# DnaJ domain-containing protein (Futiania mangrovii): minibinder edits

The target is a DnaJ domain-containing protein from Futiania mangrovii.

Target sequence: MFEQNRMKRYKQRLRVSVERGAKGTLEAYLFLGQNERLIELMNDYREFLPFETLLGKFLLIPKREITEITPVDSTGAPVGLKTNPYKVLNVTRNASPEEVHDAYRTLMKALHPDRVRAAGLGDELIQYATERTQIVAAAYQEIVEQRERLNRIDVPAA

Starting minibinder, the first parent sequence: SRAADRAQRAVVRAHRRFRRRPSLRNARRLQRAFERFARVVEQLFAEGRSEEAKDQLEEAAERMGGDGTIIVDPDHRVSFENDEMDEIIRRAQ

In silico complex, binder last:
Amino acid sequence: MFEQNRMKRYKQRLRVSVERGAKGTLEAYLFLGQNERLIELMNDYREFLPFETLLGKFLLIPKREITEITPVDSTGAPVGLKTNPYKVLNVTRNASPEEVHDAYRTLMKALHPDRVRAAGLGDELIQYATERTQIVAAAYQEIVEQRERLNRIDVPAA
Amino acid sequence: SRAADRAQRAVVRAHRRFRRRPSLRNARRLQRAFERFARVVEQLFAEGRSEEAKDQLEEAAERMGGDGTIIVDPDHRVSFENDEMDEIIRRAQ
């Protein structure tokens, strides 16, 4: 539910490329609440997402119109989606599940926007940290899913 | 704003009727209700009440179940797109 002032609730923004099927692709800032991740925001109670285009147009777009959302850098290039997830977490392919999990936790803690803001760093670095946390979370999930898939390939049907 | 609240309620009511019966009449009623709401919200923007204006738009989007896209141009013109509503009106032309 929306509380008091929605602008105060949006503590961060994430630059994204939004695919809307036949309506094409839109580059915009997606507004996030404190400690919200893209996946959590896509799965929350709301049926829409708030965006602001680079030229200042504010949009409330239905989630059902969105086929894909991709974090992008300042040049509009995708970040994290085509990067080796082990490299993102700074671990080797041979890393144990515990090492992968620990690397993930360490990076997420260090990059949390509140910690970056508390350190007195500028808004540009806060935005970078926000983008980085989304990439790190996606990399961790990809490793976990990939390893779970490999562990299941020989499971008997009967 | 009392005027924005009344206009928002009219949009939600028109949208409910449209969802129940997506007729040309109800599509046009939804379109007109949103146009009236948009003018009131635009006045809030003109008065420097941007946060209240955005709150009104987000509440409307919530109460319509995200059934359409709300657009605010940089000059604060407000519009609404709904594929089904727009198609029904377009086919009648």

Every structure and every binding outcome on this page was inferred by computation, and nothing was measured.

## Trial 1: E51Q + E58V + D67Y

Given E51Q + E58V + D67Y, the binder was predicted to bind the target much worse, so the starting design stayed the parent sequence. Glu58, on the binder's helix 3, had hydrogen-bonded to the target's Tyr10 and packed on its Phe48 and Leu60. Val58 kept only the packing on Leu60. In the loop after that helix, Asp67 had formed a salt bridge with the target's Arg64, while Tyr67 made only slight contact with it. The binder's Lys54 also lost its packing on the target's Phe58. Residue 51 had no steady contact before or after. A likely factor is that valine and tyrosine cannot supply the negative charge of the acids they replaced, though the trial cannot divide the blame.

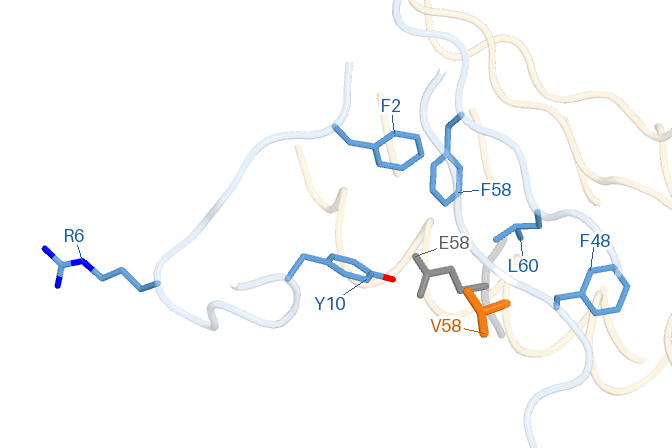
E58V on the binder, with the old side chain in gray, the new one in orange and target residues including Tyr10, Phe48 and Leu60 in blue. The close-ups each come from a single predicted structure, whose polar contacts are dashed; the text counts only contacts that most of the models share.

## Trial 2: K54Y + D55K + G65S

K54Y + D55K + G65S, compared with the parent sequence, was predicted to enhance affinity for the target, and all three edits were carried forward. On helix 3, Lys54 had packed on the target's Phe58. Tyr54 kept that contact, packed on the target's Arg6 and Arg9 as well, and hydrogen-bonded to Arg6. Residue 55, next to it, made only slight contact with the target as either Asp or Lys. In the following loop, Ser65 gained a hydrogen bond from its backbone to the target's Arg64. Elsewhere, the binder's Ser50 now met the target's Asn5, and Glu58 formed a salt bridge with Arg9. Tyrosine's aromatic ring probably suited Phe58 better than lysine's charged chain did, but the three edits were not separated.

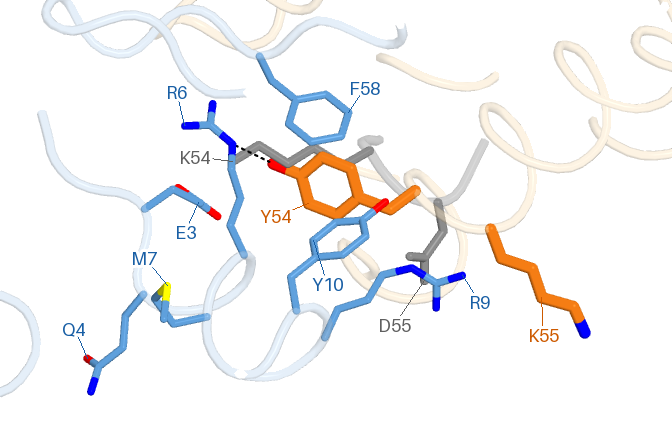
K54Y and D55K on the binder, near the target's Arg6, Arg9 and Phe58.

## Trial 3: Y54D + E58V + V72Q

The Y54D + E58V + V72Q variant was predicted to lose a great deal of affinity for the target, and the parent sequence was kept. No reliable placement on the target came out of the modelling, so the new side chains' contacts cannot be read. At stake on helix 3 were Tyr54's contacts with the target's Arg6, Arg9 and Phe58, and Glu58's salt bridge with Arg9, hydrogen bond to Tyr10 and packing on Tyr10, Phe48 and Leu60. On the binder's first strand, Val72 had packed on Phe58 and paired with it backbone to backbone. One plausible reason is that both Asp54 and Gln72 put polar groups where the parent had packed on a greasy phenylalanine.

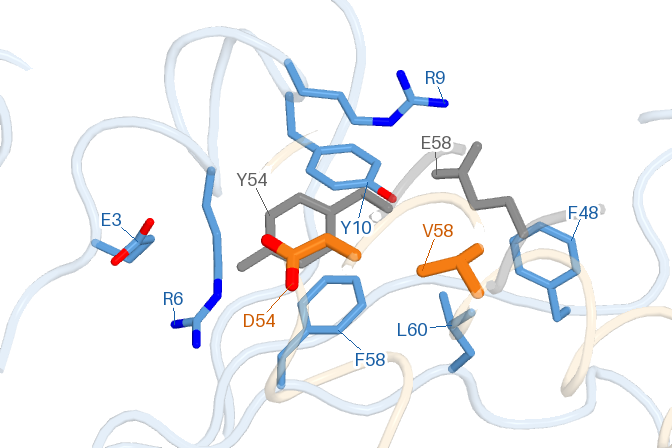
Y54D and E58V laid onto the earlier design's pose, near the target's Arg9, Tyr10, Phe48 and Phe58.

## Trial 4: E51D

The interaction made by the E51D variant was predicted to gain strength over the parent sequence, and the edit was carried forward. Residue 51 is on helix 3, where Glu51 had by now come to pack on the target's Arg9 and form a salt bridge with it. Asp51 kept the salt bridge without the packing. The binder's Asp73 also lost its salt bridge with the target's Lys57. Aspartate has the same charge on a shorter side chain, which fits the surviving bridge, but the listed contacts do not explain the improvement.

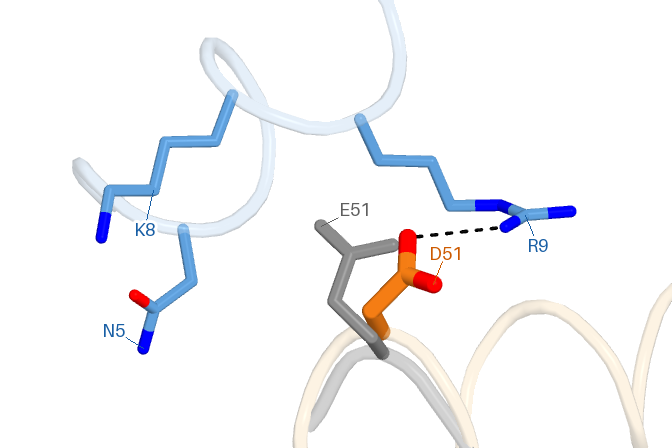
E51D on the binder, near the target's Asn5, Lys8 and Arg9.

## Trial 5: K55D + S65G + H76G

On the matter of K55D + S65G + H76G, predicted binding improved, and the edits were carried forward. Two of them restored the starting residues. On helix 3, Lys55 had only brushed the target's Arg9, whereas Asp55 formed a salt bridge with it. Gly65 gave up the backbone hydrogen bond that Ser65 had made to the target's Arg64, and Gly66 lost one to the same residue. On the binder's second strand, His76 had no steady contact, and Gly76 came only slightly near the target's Phe2. Phe45 of the binder now packed on Phe2, and Asp51 added a backbone hydrogen bond to Arg9. Opposite charges at Asp55 and Arg9 may have helped, although the trial does not isolate that edit.

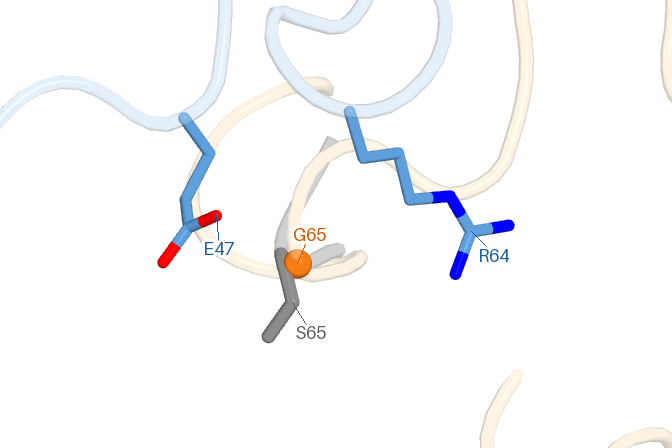
S65G on the binder, near the target's Glu47 and Arg64.

## Trial 6: S50E + E58A + P74L

S50E + E58A + P74L seemed to diminish predicted affinity severely, and the parent sequence stayed in place. The modelled complex was too uncertain to show what the new residues touched. In the parent, Ser50 on helix 3 hydrogen-bonded to the target's Asn5 and packed on it. Glu58 held Arg9, Tyr10, Phe48 and Leu60, and Pro74, in a loop, packed on the target's Gly56 and Lys57. Alanine is small and uncharged, so it could not replace Glu58's salt bridge. That probably contributed, though the other two edits may have too.

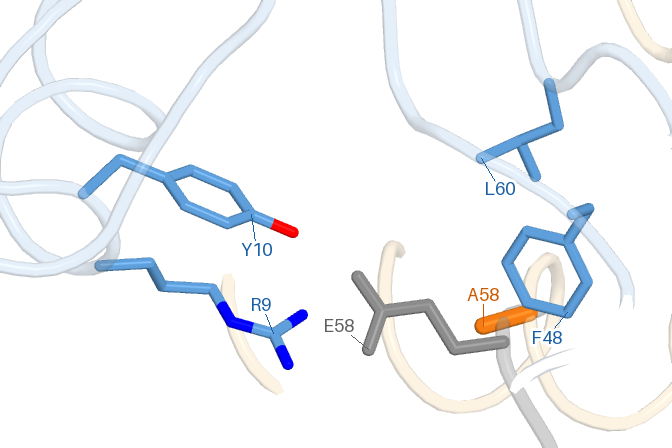
E58A on the binder, near the target's Arg9, Tyr10, Phe48 and Leu60.

## Trial 7: P74S

Given P74S, the binder was predicted to bind the target no differently, and the edit was not carried forward. Loop residue Pro74 had packed on the target's Gly56 and Lys57. Ser74 made only slight contact with Phe2, Leu55 and Gly56, and the binder's Glu62 lost its packing on the target's Arg46. Serine is smaller and more polar, which fits the weaker packing. Since the outcome held, these contacts probably contributed little.

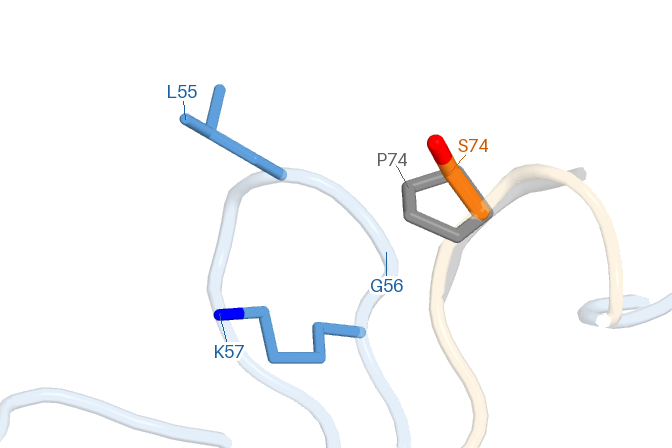
P74S on the binder, near the target's Leu55, Gly56 and Lys57.

## Trial 8: D51N + A61E + E62V

D51N + A61E + E62V, compared with the parent sequence, was predicted to reduce affinity for the target greatly, so it was set aside. All three residues are on helix 3. Asp51 had bridged to the target's Arg9, Ala61 had packed on Phe48, and Glu62 had packed on Arg46 and Glu47 while hydrogen-bonding to the backbone of Glu47. The variant had no trustworthy pose from which to read replacement contacts. Glu61 would probably have brought bulk and charge against the target's greasy Phe48, but any of the edits could have done the damage.

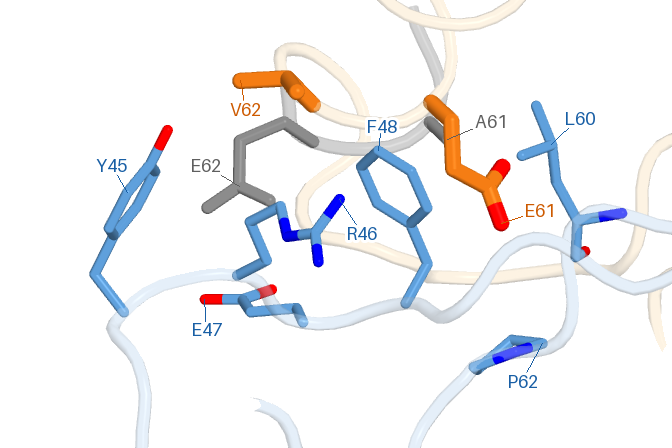
A61E and E62V on the binder, near the target's Arg46, Glu47 and Phe48.

## Trial 9: D55W + E62Y + G66Q

The D55W + E62Y + G66Q variant was predicted to lose much of its affinity for the target, and the parent sequence was retained. Asp55 had formed a salt bridge with the target's Arg9, and Glu62 had hydrogen-bonded to the backbone of Glu47. Gly66, in the loop, had lain only lightly against Glu47, Pro62 and Arg64. The new contacts could not be placed with confidence. Losing Asp55's charge is a weak explanation by itself, because Lys55 had appeared in an improved design. Large side chains replacing smaller ones at all three positions may have fitted poorly.

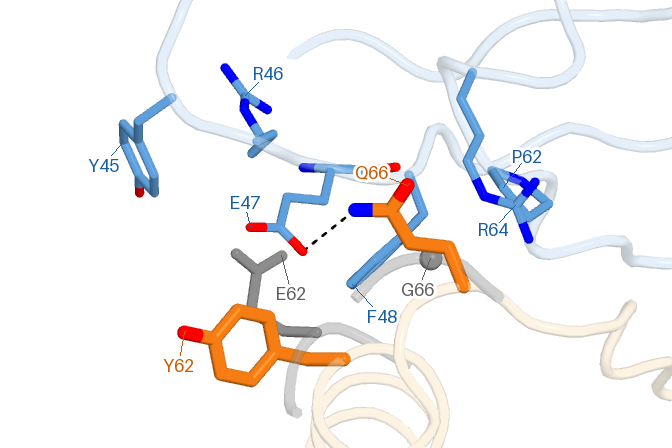
E62Y and G66Q on the binder, near the target's Arg46, Glu47, Pro62 and Arg64.

## Trial 10: S50Q + G68L + V72I

The interaction made by the S50Q + G68L + V72I variant was predicted to lose much of its strength against the parent sequence, which was kept. Ser50 had hydrogen-bonded to the target's Asn5, Gly68 in the loop had lightly touched Leu60 and Pro62, and Val72 had packed on Phe58. The model gave no dependable view of their replacements. Isoleucine is as greasy as valine, so polarity does not account for the loss. Added bulk, greatest at Gly68, is a possible cause.

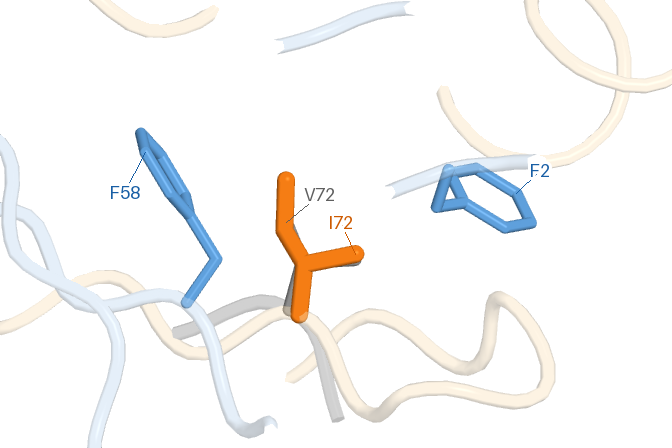
V72I on the binder, near the target's Phe2 and Phe58.

## Trial 11: L57I + A61Y + E62Q

On the matter of L57I + A61Y + E62Q, predicted binding suffered badly, and the parent sequence stood. On helix 3, Leu57 had made slight contact with the target's Leu60, Ala61 had packed on Phe48, and Glu62 had contacted Arg46 and Glu47. With the variant's pose unreliable, their fates are unknown. Tyrosine is far larger than alanine, so crowding at position 61 is a reasonable suspicion, but not an isolated cause.

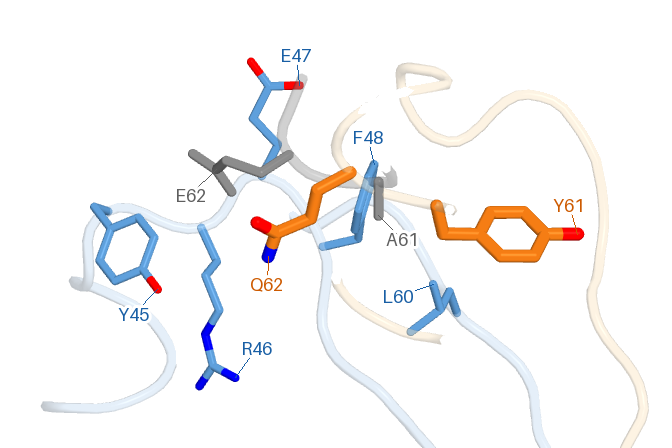
A61Y and E62Q on the binder, near the target's Arg46, Glu47, Phe48 and Leu60.

## Trial 12: E35R + D51E + I89L

E35R + D51E + I89L seemed to leave predicted affinity intact, and the parent sequence was not changed. Glu51 kept both the salt bridge and the backbone hydrogen bond to the target's Arg9, and packed on it too. Residues 35 and 89, on helices 2 and 4, had no steady target contact in either form. Glutamate and aspartate carry the same charge, which probably explains why the link to Arg9 survived.

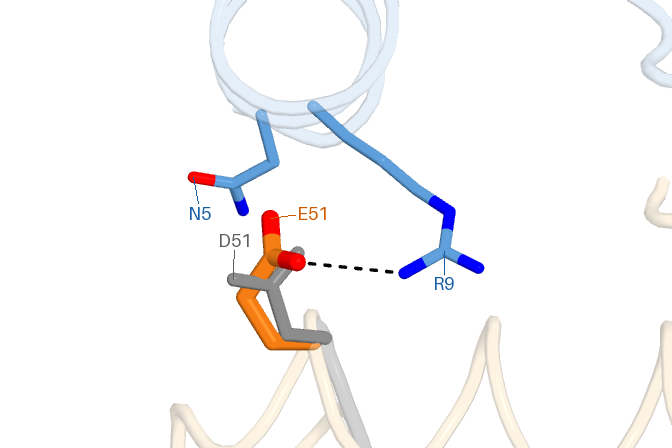
D51E on the binder, near the target's Asn5 and Arg9.

## Trial 13: D75K

Given D75K, the binder was predicted to bind the target no differently, and the edit was not adopted. Asp75 and Lys75, both in a loop, made only slight contact with the target's Phe2. Phenylalanine carries no charge, so reversing the charge beside it probably mattered little.

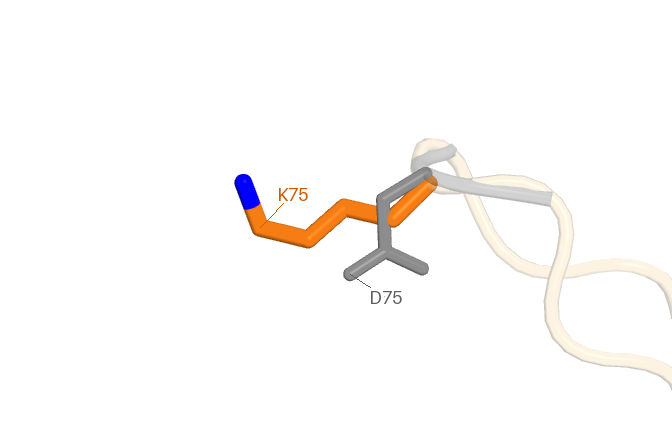
D75K on the binder, with no target residue close enough to be drawn.

## Trial 14: F45W + E62I + P74L

F45W + E62I + P74L, compared with the parent sequence, was predicted to reduce affinity for the target sharply, and it was dropped. Trp45, on helix 2, still packed on the target's Phe2, and Leu74 still packed on Gly56 but no longer on Lys57. Ile62 packed on Phe48 and lost Glu62's contacts with Arg46 and Glu47. The binder's Asp67 also lost its salt bridge with Arg64. Isoleucine's side chain cannot hydrogen-bond, so the lost link to Glu47's backbone may be part of the reason.

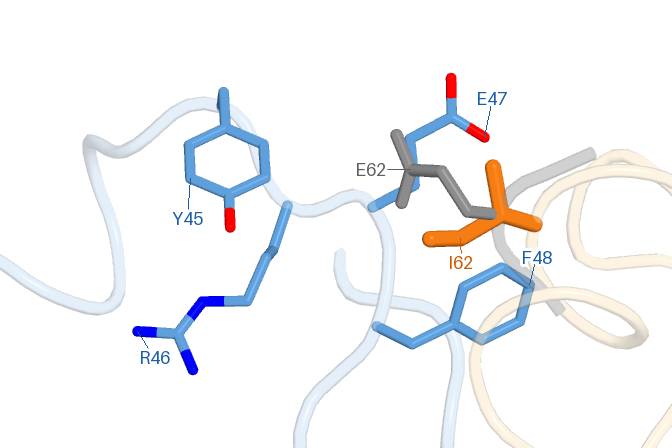
E62I on the binder, near the target's Arg46, Glu47 and Phe48.

## Trial 15: L57I + E62F + D83Q

The L57I + E62F + D83Q variant was predicted to lose much of its affinity for the target, and the parent sequence remained. Ile57 gained packing on the target's Leu60, but Phe62 only grazed Phe48 and lost Glu62's contacts with Arg46 and Glu47. On helix 4, Asp83 had formed a salt bridge with the target's Lys23, and Gln83 had no steady contact. Asp67's salt bridge with Arg64 disappeared as well. Uncharged glutamine cannot replace the bridge to Lys23, which may have added to the loss.

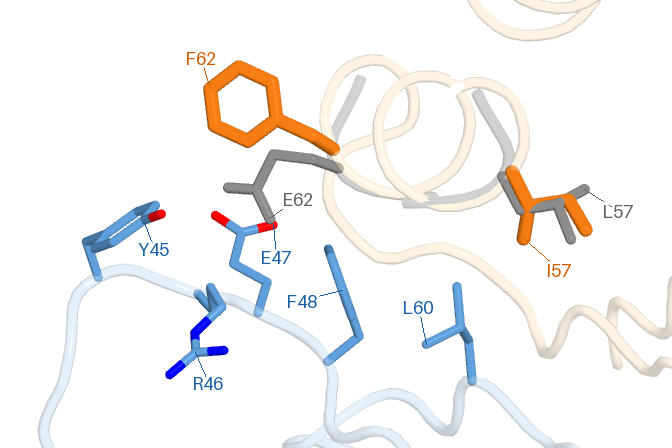
L57I and E62F on the binder, near the target's Glu47, Phe48 and Leu60.

## Final design

The best design overall was the parent sequence left by K55D + S65G + H76G. It differs from the start by E51D + K54Y + H76G, and its predicted binding was far better, with a confidently modelled interface.

Final sequence: SRAADRAQRAVVRAHRRFRRRPSLRNARRLQRAFERFARVVEQLFAEGRSDEAYDQLEEAAERMGGDGTIIVDPDGRVSFENDEMDEIIRRAQ

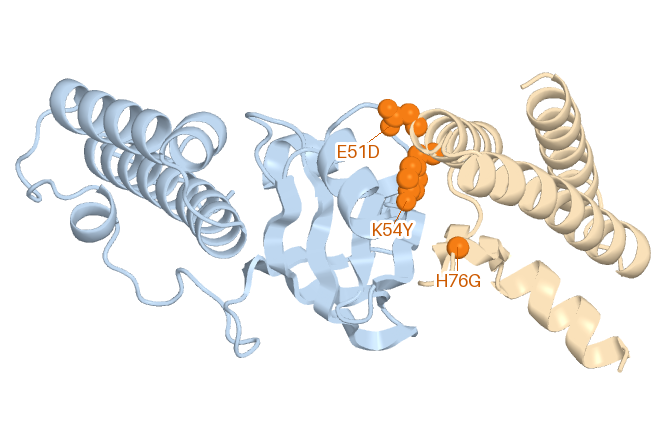
The whole final complex, with the target in pale blue, the binder in pale orange and the side chains that differ from the start as orange spheres.

## What this target wants from a binder

The predictions favor a helix 3 that sets acids and one aromatic residue against the target's Arg6, Arg9 and Tyr10. Position 51 suits a short acid: Asp beat Glu when tested alone, though a later return to Glu, alongside two other edits, made no clear difference. Tyr54 suits the patch formed by Arg6, Arg9 and Phe58. Asp55 can pair with Arg9, but Lys55 also appeared in an improved design, so the acid is not clearly essential.

Glu58 and Glu62 are best left alone. Every replacement tried at either position came with a large predicted loss, though always alongside other edits. Small Ala61 against Phe48 and greasy Val72 against Phe58 also look worth keeping, with the same doubt. Asp67 and Asp83 offer negative charge to Arg64 and Lys23.

Positions 74 and 75 have more freedom, since P74S and D75K each left the prediction unchanged when tested alone. Things to avoid are uncharged replacements for the acids at 58 and 62, and bulk or charge at 61.